# Shaping a minibinder against FwdD-2

The starting design is a helical minibinder of 63 residues that rests its second and third helices on strands and loops of the target, subunit D of formylmethanofuran dehydrogenase (FwdD-2). All structures and effects on binding described here are computed, not measured.

Target sequence: MAKSFILITGRTTKQGRTIHLGKQAKDYIDEVSALEMNPADMEALQVKEGDRVRLRTDHGSSVVRCKKGTVPPGLLFIAYGQFVNALVGPDTQGTGMPNTKGIEVEVEKDDSG

Starting binder: DEEGLSPEFIEETRKTVKELKKKFKGDPDREDYVIYEAMKYLAKKLPKKYFKALFALIMRLLQ

Folding the sequences together gives this model.
């Protein structure tokens, strides 16, 4: 069952420390594939910390792992990286510029894992 | 689009963004942190249907 959210993205301090290790390093991948969600939204989607969810937009989809956070219900956060880049047009990937309209995404539990 | 937000909330948003811009002054990722923190603080005061309007307002205030 899919549910609609607004996704925001940006750099994090941890991402800055791990990018020099290479974009395939485990710590970097963990940082850019962690989707911050409100616990109430996680409960509604029947997911727990570390579970996989699929994000979908008009541009594509990406599978990420959810983590509990302090964003309000209906809002999501994920760090810049390959996983959010699959959800936006390629024109913005090389500049680091935030999406000026917020990203409307559908989210569903990914049972393949 | 700001049309769904009250004038009082728009002013609160302006003040919030101004304070966050000061907090992160000099940080190369300042705009990202302002967006993240402002959305977290202000969106919890609104129904989800206003989140896109709130985001758009924050982005205009950063320009």

The binder's Met39, Phe51 and Phe55 cover a hydrophobic patch formed by target Ile6, Ile8 and Leu75. Along helix 2, Asp32 meets target Arg11, Tyr36 meets target Glu36, and Lys40 and Lys44 lie against the target loop carrying Thr70 and Pro72. Every change below is made in the binder, on the best design so far, and is judged against that design.

## Helix 2 and the hydrophobic patch

The first design changes tyrosine 33 to lysine and alanine 53 to glycine. Tyr33 hydrogen-bonds to target Thr13, while Ala53 has no lasting contact with the target. The pair is predicted to stabilize the complex and is carried forward. Lys33 only grazes Thr13 in this model and Gly53 finds no partner, so the contacts do not explain the gain.

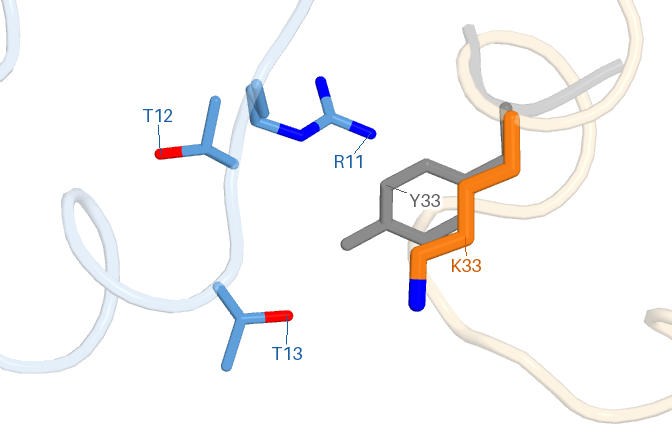
Tyrosine 33 to lysine, with the old side chain in gray, the new one in orange, and target Arg11, Thr12 and Thr13 in blue. Throughout, dashed lines are the polar contacts of just the one model drawn; only those that persist from model to model count as bonds in the text.

Next come lysine 40 to histidine and phenylalanine 51 to isoleucine. Lys40 hydrogen-bonds to target Thr70 and leans on Val71; Phe51 covers target Ile6, Gly74 and Leu75. The result is a large predicted loss. His40 still engages the loop, but Ile51 reaches only Ile6, and binder Tyr36 parts from target Glu36. A short, branched side chain probably cannot fill the ring's place, although the histidine may share the blame.

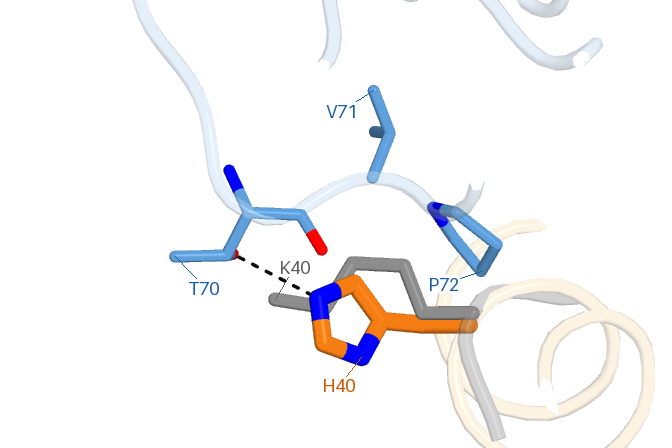
Lysine 40 to histidine, beside target Thr70, Val71 and Pro72.

On helix 3, a design changes lysine 52 to leucine and phenylalanine 55 to histidine. Lys52 touches target Ile6 and forms a salt bridge with Glu104, while Phe55 lies over target Ile8, Lys101 and Gly102. A predicted gain follows, and both changes stay. Leu52 gives up the salt bridge and nestles among target Ile6, Gly102 and Ile103. His55 holds a ring against target Ile8 and Lys101 and hydrogen-bonds to the Gly102 backbone, which a phenylalanine side chain cannot do. Either the nonpolar packing or the new bond could be responsible.

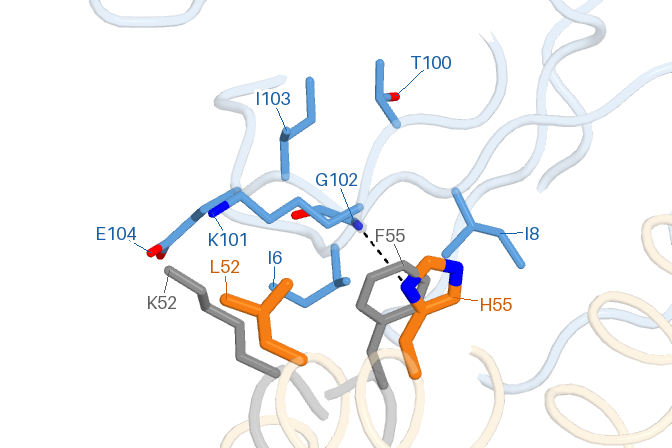
Lysine 52 to leucine and phenylalanine 55 to histidine, with target Ile6, Ile8 and Thr100 through Glu104.

The following design changes phenylalanine 51 to isoleucine and leucine 52 to isoleucine. Both old residues touch target Ile6, with Phe51 extending to target Gly74 and Leu75, and Leu52 to target Gly102 and Ile103. This is predicted to destabilize the complex greatly. The isoleucines keep Ile6, and Ile52 meets target Glu104, but those other contacts vanish. Isoleucine branches close to the backbone and may be the wrong shape to spread across this patch.

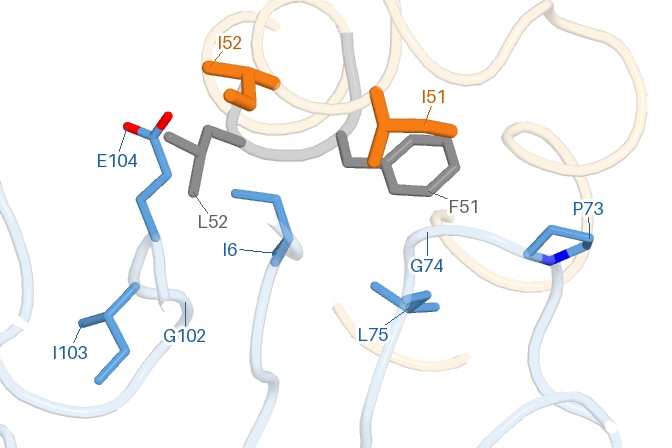
Phenylalanine 51 and leucine 52 each to isoleucine, near target Ile6, Gly74, Leu75 and Gly102 through Glu104.

## The rim around Thr70 and Ser4

One design combines tyrosine 36 to tryptophan, lysine 40 to glutamate, lysine 48 to glutamate and leucine 52 to isoleucine. Tyr36 contacts target Glu36 and Phe77, the lysines hydrogen-bond to target Thr70 and the Ser4 backbone respectively, and Leu52 sits on target Ile6. The predicted loss is large, and the binder can no longer be placed reliably. New negative charge near target Glu36 may contribute, but the causes cannot be separated.

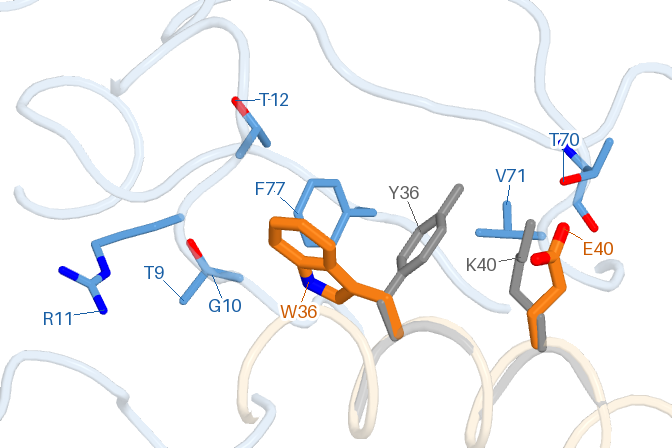
Tyrosine 36 to tryptophan and lysine 40 to glutamate, laid onto the earlier pose near target Arg11, Thr70, Val71 and Phe77.

Another changes aspartate 29, lysine 40 and lysine 48 each to serine, and histidine 55 to leucine. Asp29 skims target Arg11 through Thr13, while the others hydrogen-bond to target Thr70, Ser4 and Gly102, in that order. The set is predicted to destabilize the complex. The serines make faint contact at most, and Leu55 touches only target Lys101. A new salt bridge from binder Asp32 to that lysine apparently fails to repay the lost bonds and packing.

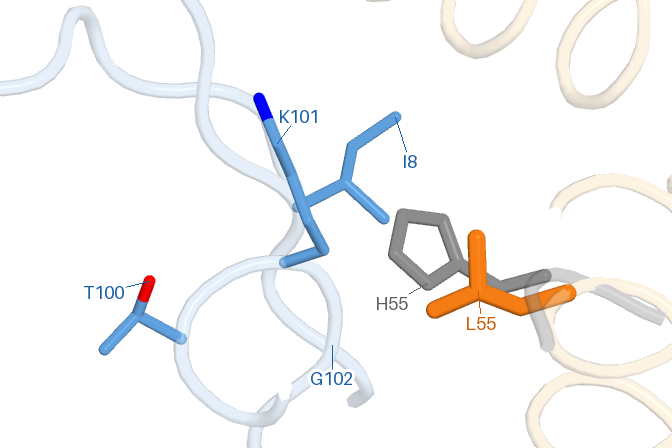
Histidine 55 to leucine, with target Ile8, Thr100, Lys101 and Gly102.

The same lysines change again, lysine 40 to arginine and lysine 48 to threonine. Besides their hydrogen bonds, Lys40 runs along target Thr70 through Pro72 and Lys48 rests on target Gly74. This brings a predicted loss. Arg40 keeps only Thr70, and Thr48 scarcely reaches the target. Lysine's slender chain may follow the loop better than arginine's broad end does.

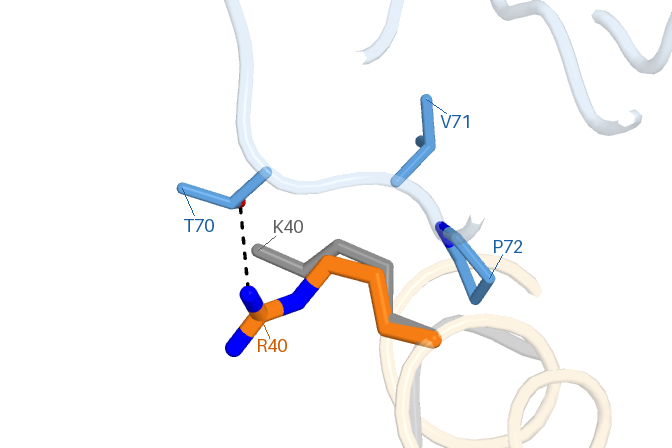
Lysine 40 to arginine, beside target Thr70, Val71 and Pro72.

Lysine 40 to tryptophan is then paired with leucine 52 to isoleucine, altering contacts with the target's Thr70 loop and Ile6 patch together. The design is predicted to destabilize the complex severely, and no dependable binding arrangement emerges. The bulky indole may fit the loop poorly, but isoleucine is an equally plausible cause.

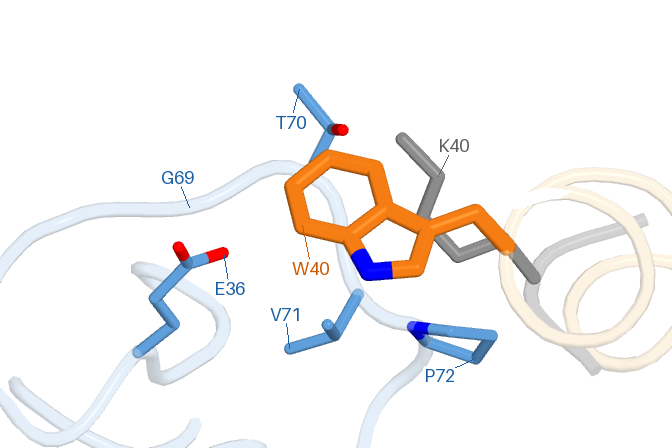
Lysine 40 to tryptophan, with target Glu36 and Gly69 through Pro72.

## The aromatic sites on helix 3

The next design changes aspartate 29 to histidine and phenylalanine 51 to tryptophan. Asp29 lies loosely by target Arg11 through Thr13, and Phe51 spans target Ile6, Gly74 and Leu75. Predicted stability is essentially unchanged, and neither change is kept. His29 settles against target Thr12 and Thr13, while Trp51 preserves the phenylalanine's contacts, suggesting room for a larger ring.

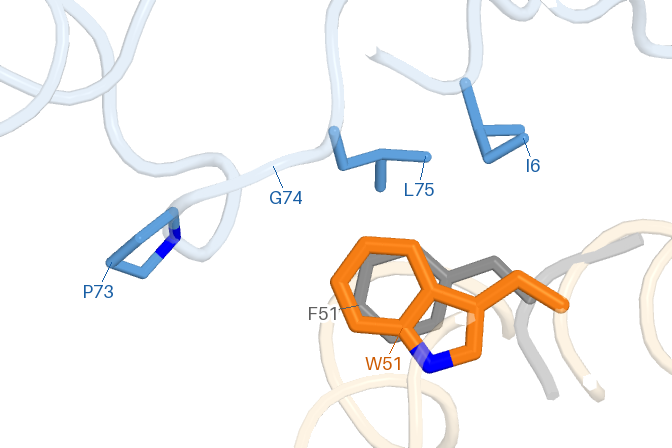
Phenylalanine 51 to tryptophan, with target Ile6, Pro73, Gly74 and Leu75.

Isoleucine 10 to valine accompanies phenylalanine 51 to tyrosine. Ile10, in helix 1, makes no regular target contact, whereas Phe51 occupies the hydrophobic patch. There is no clear predicted gain or loss, so the best design so far stands. Tyr51 retains the ring's packing and hydrogen-bonds to the backbone of target Pro73. That bond may merely offset the cost of taking the hydroxyl out of water.

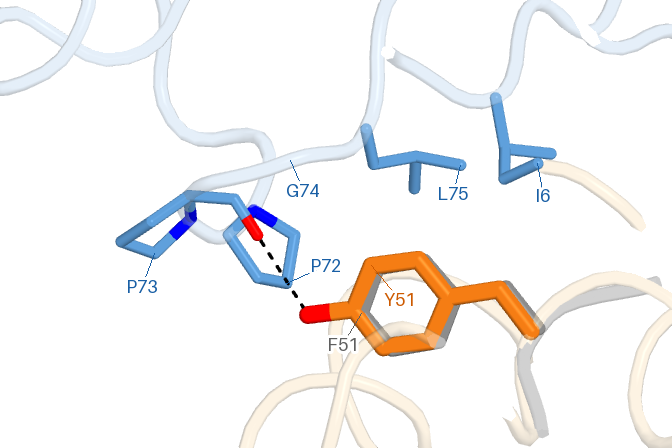
Phenylalanine 51 to tyrosine, with target Ile6 and Pro72 through Leu75.

A further design changes aspartate 32 to glutamine and histidine 55 to tyrosine. Asp32 touches target Gly10 and holds Arg11 by a salt bridge and a backbone hydrogen bond; His55 bonds to target Gly102. A large predicted loss results. Tyr55 makes broad contact and bonds to the backbone of target Asn99 instead, but Gln32 retains only Gly10. Binder Lys33 also loses a hydrogen bond to target Thr13 that it makes in the best design so far. Loosening this polar edge probably outweighs any added packing.

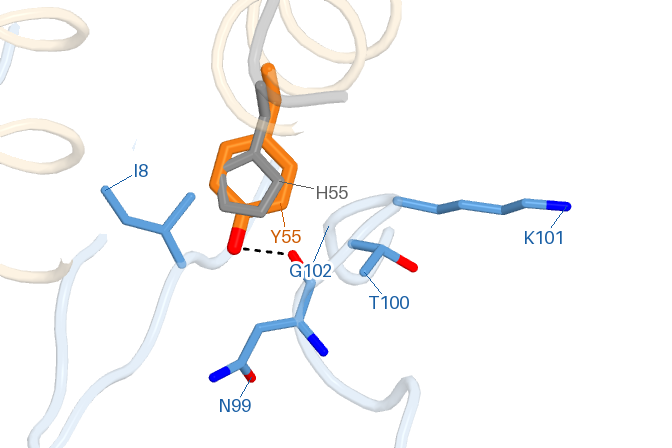
Histidine 55 to tyrosine, with target Ile8 and Asn99 through Gly102.

## The edge at Pro72 and Ser4

Lysine 44 to histidine comes with lysine 48 to arginine. Lys44 rests on target Pro72, while Lys48 bonds to the target's Ser4 backbone and touches Gly74. Together they are predicted to destabilize the complex strongly. His44 keeps Pro72, Arg48 leaves Gly74 for more contact with target Ser4 and Phe5, and binder Leu52 slips off target Ile103. These modest shifts do not account for so large an effect.

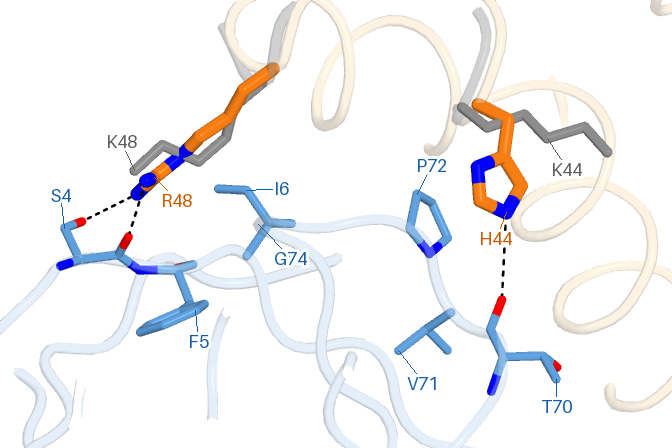
Lysine 44 to histidine and lysine 48 to arginine, near target Ser4, Phe5, Pro72 and Gly74.

At those same contacts, another design changes lysine 44 to leucine and lysine 48 to histidine. The predicted loss is again large. Leu44 stays on target Pro72, and His48 exchanges target Ser4 for Phe5, Ile6 and a bond to the Gly74 backbone. Both this design and the previous one remove the full positive charge at position 44, a possible cause that the contacts cannot confirm.

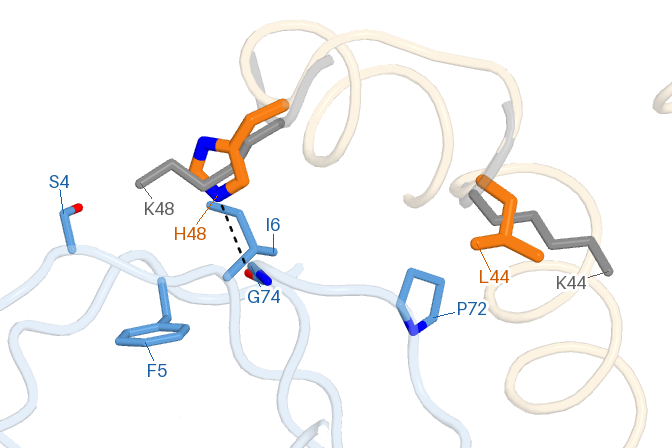
Lysine 44 to leucine and lysine 48 to histidine, near target Ser4 through Ile6, Pro72 and Gly74.

## From the Arg11 loop across the interface

The next changes are aspartate 29 to glutamine, phenylalanine 51 to alanine, leucine 52 to alanine and methionine 59 to arginine. Asp29 brushes the target's Arg11 loop and Met59 brushes target Asn99, while Phe51 and Leu52 share target Ile6. The outcome is a large predicted loss, with the binder's position left uncertain. Cutting both hydrophobic side chains down to methyl groups probably strips away central packing.

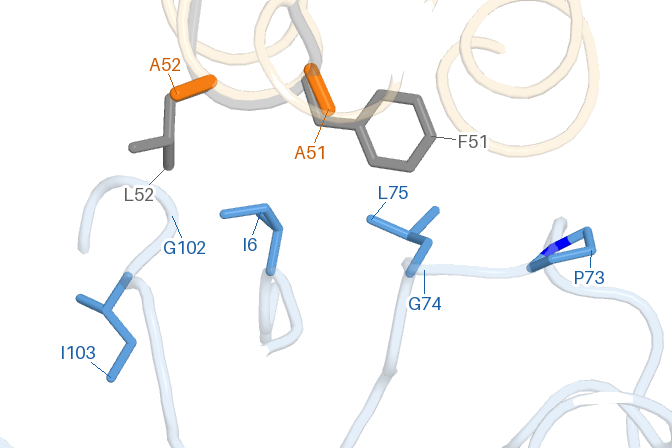
Phenylalanine 51 and leucine 52 each to alanine, laid onto the earlier pose near target Ile6, Leu75, Gly102 and Ile103.

Another design combines glutamate 19 to arginine, aspartate 29 to tyrosine, tyrosine 36 to arginine and phenylalanine 51 to tyrosine. Glu19 has no persistent target contact, Asp29 skims the target's Arg11 loop, Tyr36 contacts target Glu36 and Phe77, and Phe51 covers the patch. The combination is predicted to stabilize the complex and becomes the best design so far.

Tyr29 now lies against target Arg11, Thr12 and Thr13. Binder Arg36 keeps target Phe77 and, along with binder Lys40, forms a salt bridge to target Glu36. Tyr51 bonds to the target's Pro73 backbone, and Arg19 stays off the interface. Since Tyr51 makes little difference in its earlier design, the charge pairing and the loop packing are the likelier contributors, though neither is isolated.

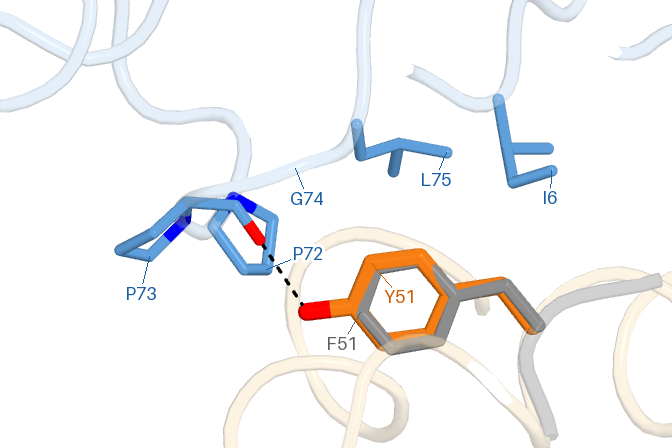
Phenylalanine 51 to tyrosine, beside target Ile6 and Pro72 through Leu75.

On this background, lysine 44 to arginine and lysine 48 to valine replace the residues that meet target Pro72, Ser4 and Gly74. Predicted stability stays about level, and the changes are not adopted. Arg44 keeps Pro72, while Val48 loses the Ser4 bond and makes only glancing contact. That bond therefore seems dispensable, at least here, where position 44 remains positive.

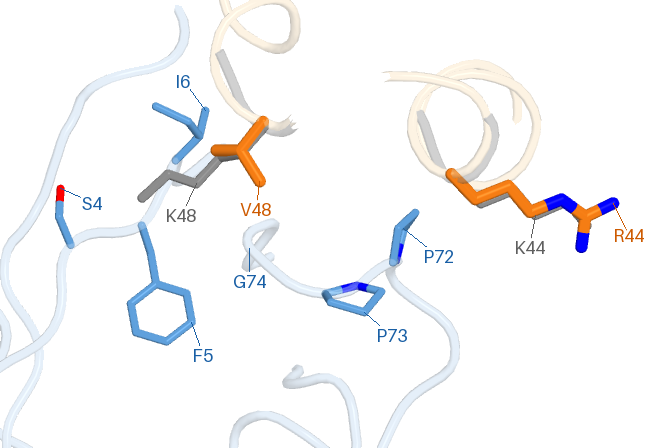
Lysine 44 to arginine and lysine 48 to valine, near target Ser4 through Ile6 and Pro72 through Gly74.

Tyrosine 29 to glutamine is then joined with leucine 52 to isoleucine. Tyr29 covers target Arg11 through Thr13, and Leu52 bridges target Ile6 and Gly102. The pair gives a large predicted loss. Gln29 lets go of Thr13, and Ile52 keeps only Ile6. Every design containing Ile52 fares much worse, which suggests a poor fit, although that change never appears alone.

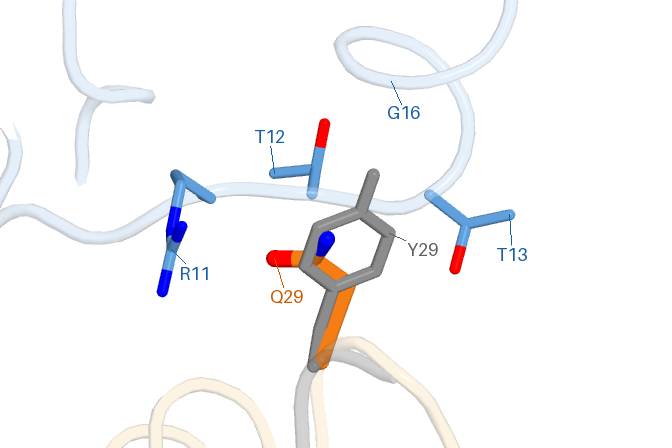
Tyrosine 29 to glutamine, with target Arg11, Thr12, Thr13 and Gly16.

## The interface as a whole

The best design overall is: DEEGLSPEFIEETRKTVKRLKKKFKGDPYREDKVIREAMKYLAKKLPKKYYLGLHALIMRLLQ

It carries Arg19, Tyr29, Lys33, Arg36, Tyr51, Leu52, Gly53 and His55. Together these give a large predicted gain over the start, with a confidently modelled interface.

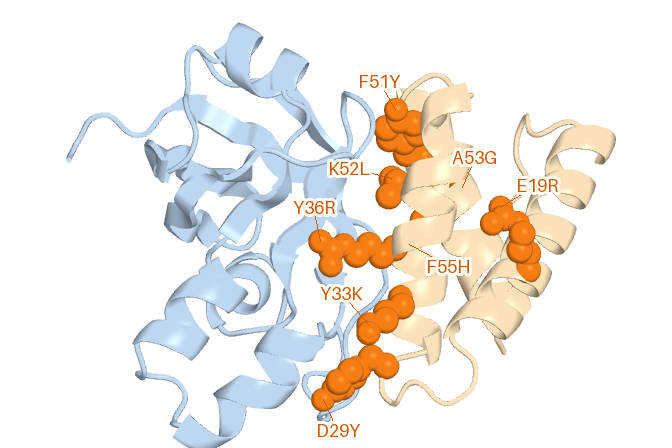
The whole complex, with the target in pale blue, the binder in pale orange and side chains that differ from the start as orange spheres.

The predictions favor a well-fitted hydrophobic center over target Ile6, Ile8 and Leu75. The binder supplies it with Met39, an aromatic ring at 51 and leucine at 52, while histidine at 55 combines packing with a backbone hydrogen bond. Around that center they favor complementary charges: aspartate at 32 for target Arg11, and arginine at 36 and lysine at 40 for target Glu36. Tyrosine at 29 and lysine at 33 meet target Thr13, and a long, positive side chain at 44 lies on target Pro72.

The predictions disfavor small or β-branched residues at 51 and 52, replacement of Lys40, and removal of the charge at 32 or 44. Because every design alters several positions at once, these preferences are inferences, firmest where the same pattern recurs.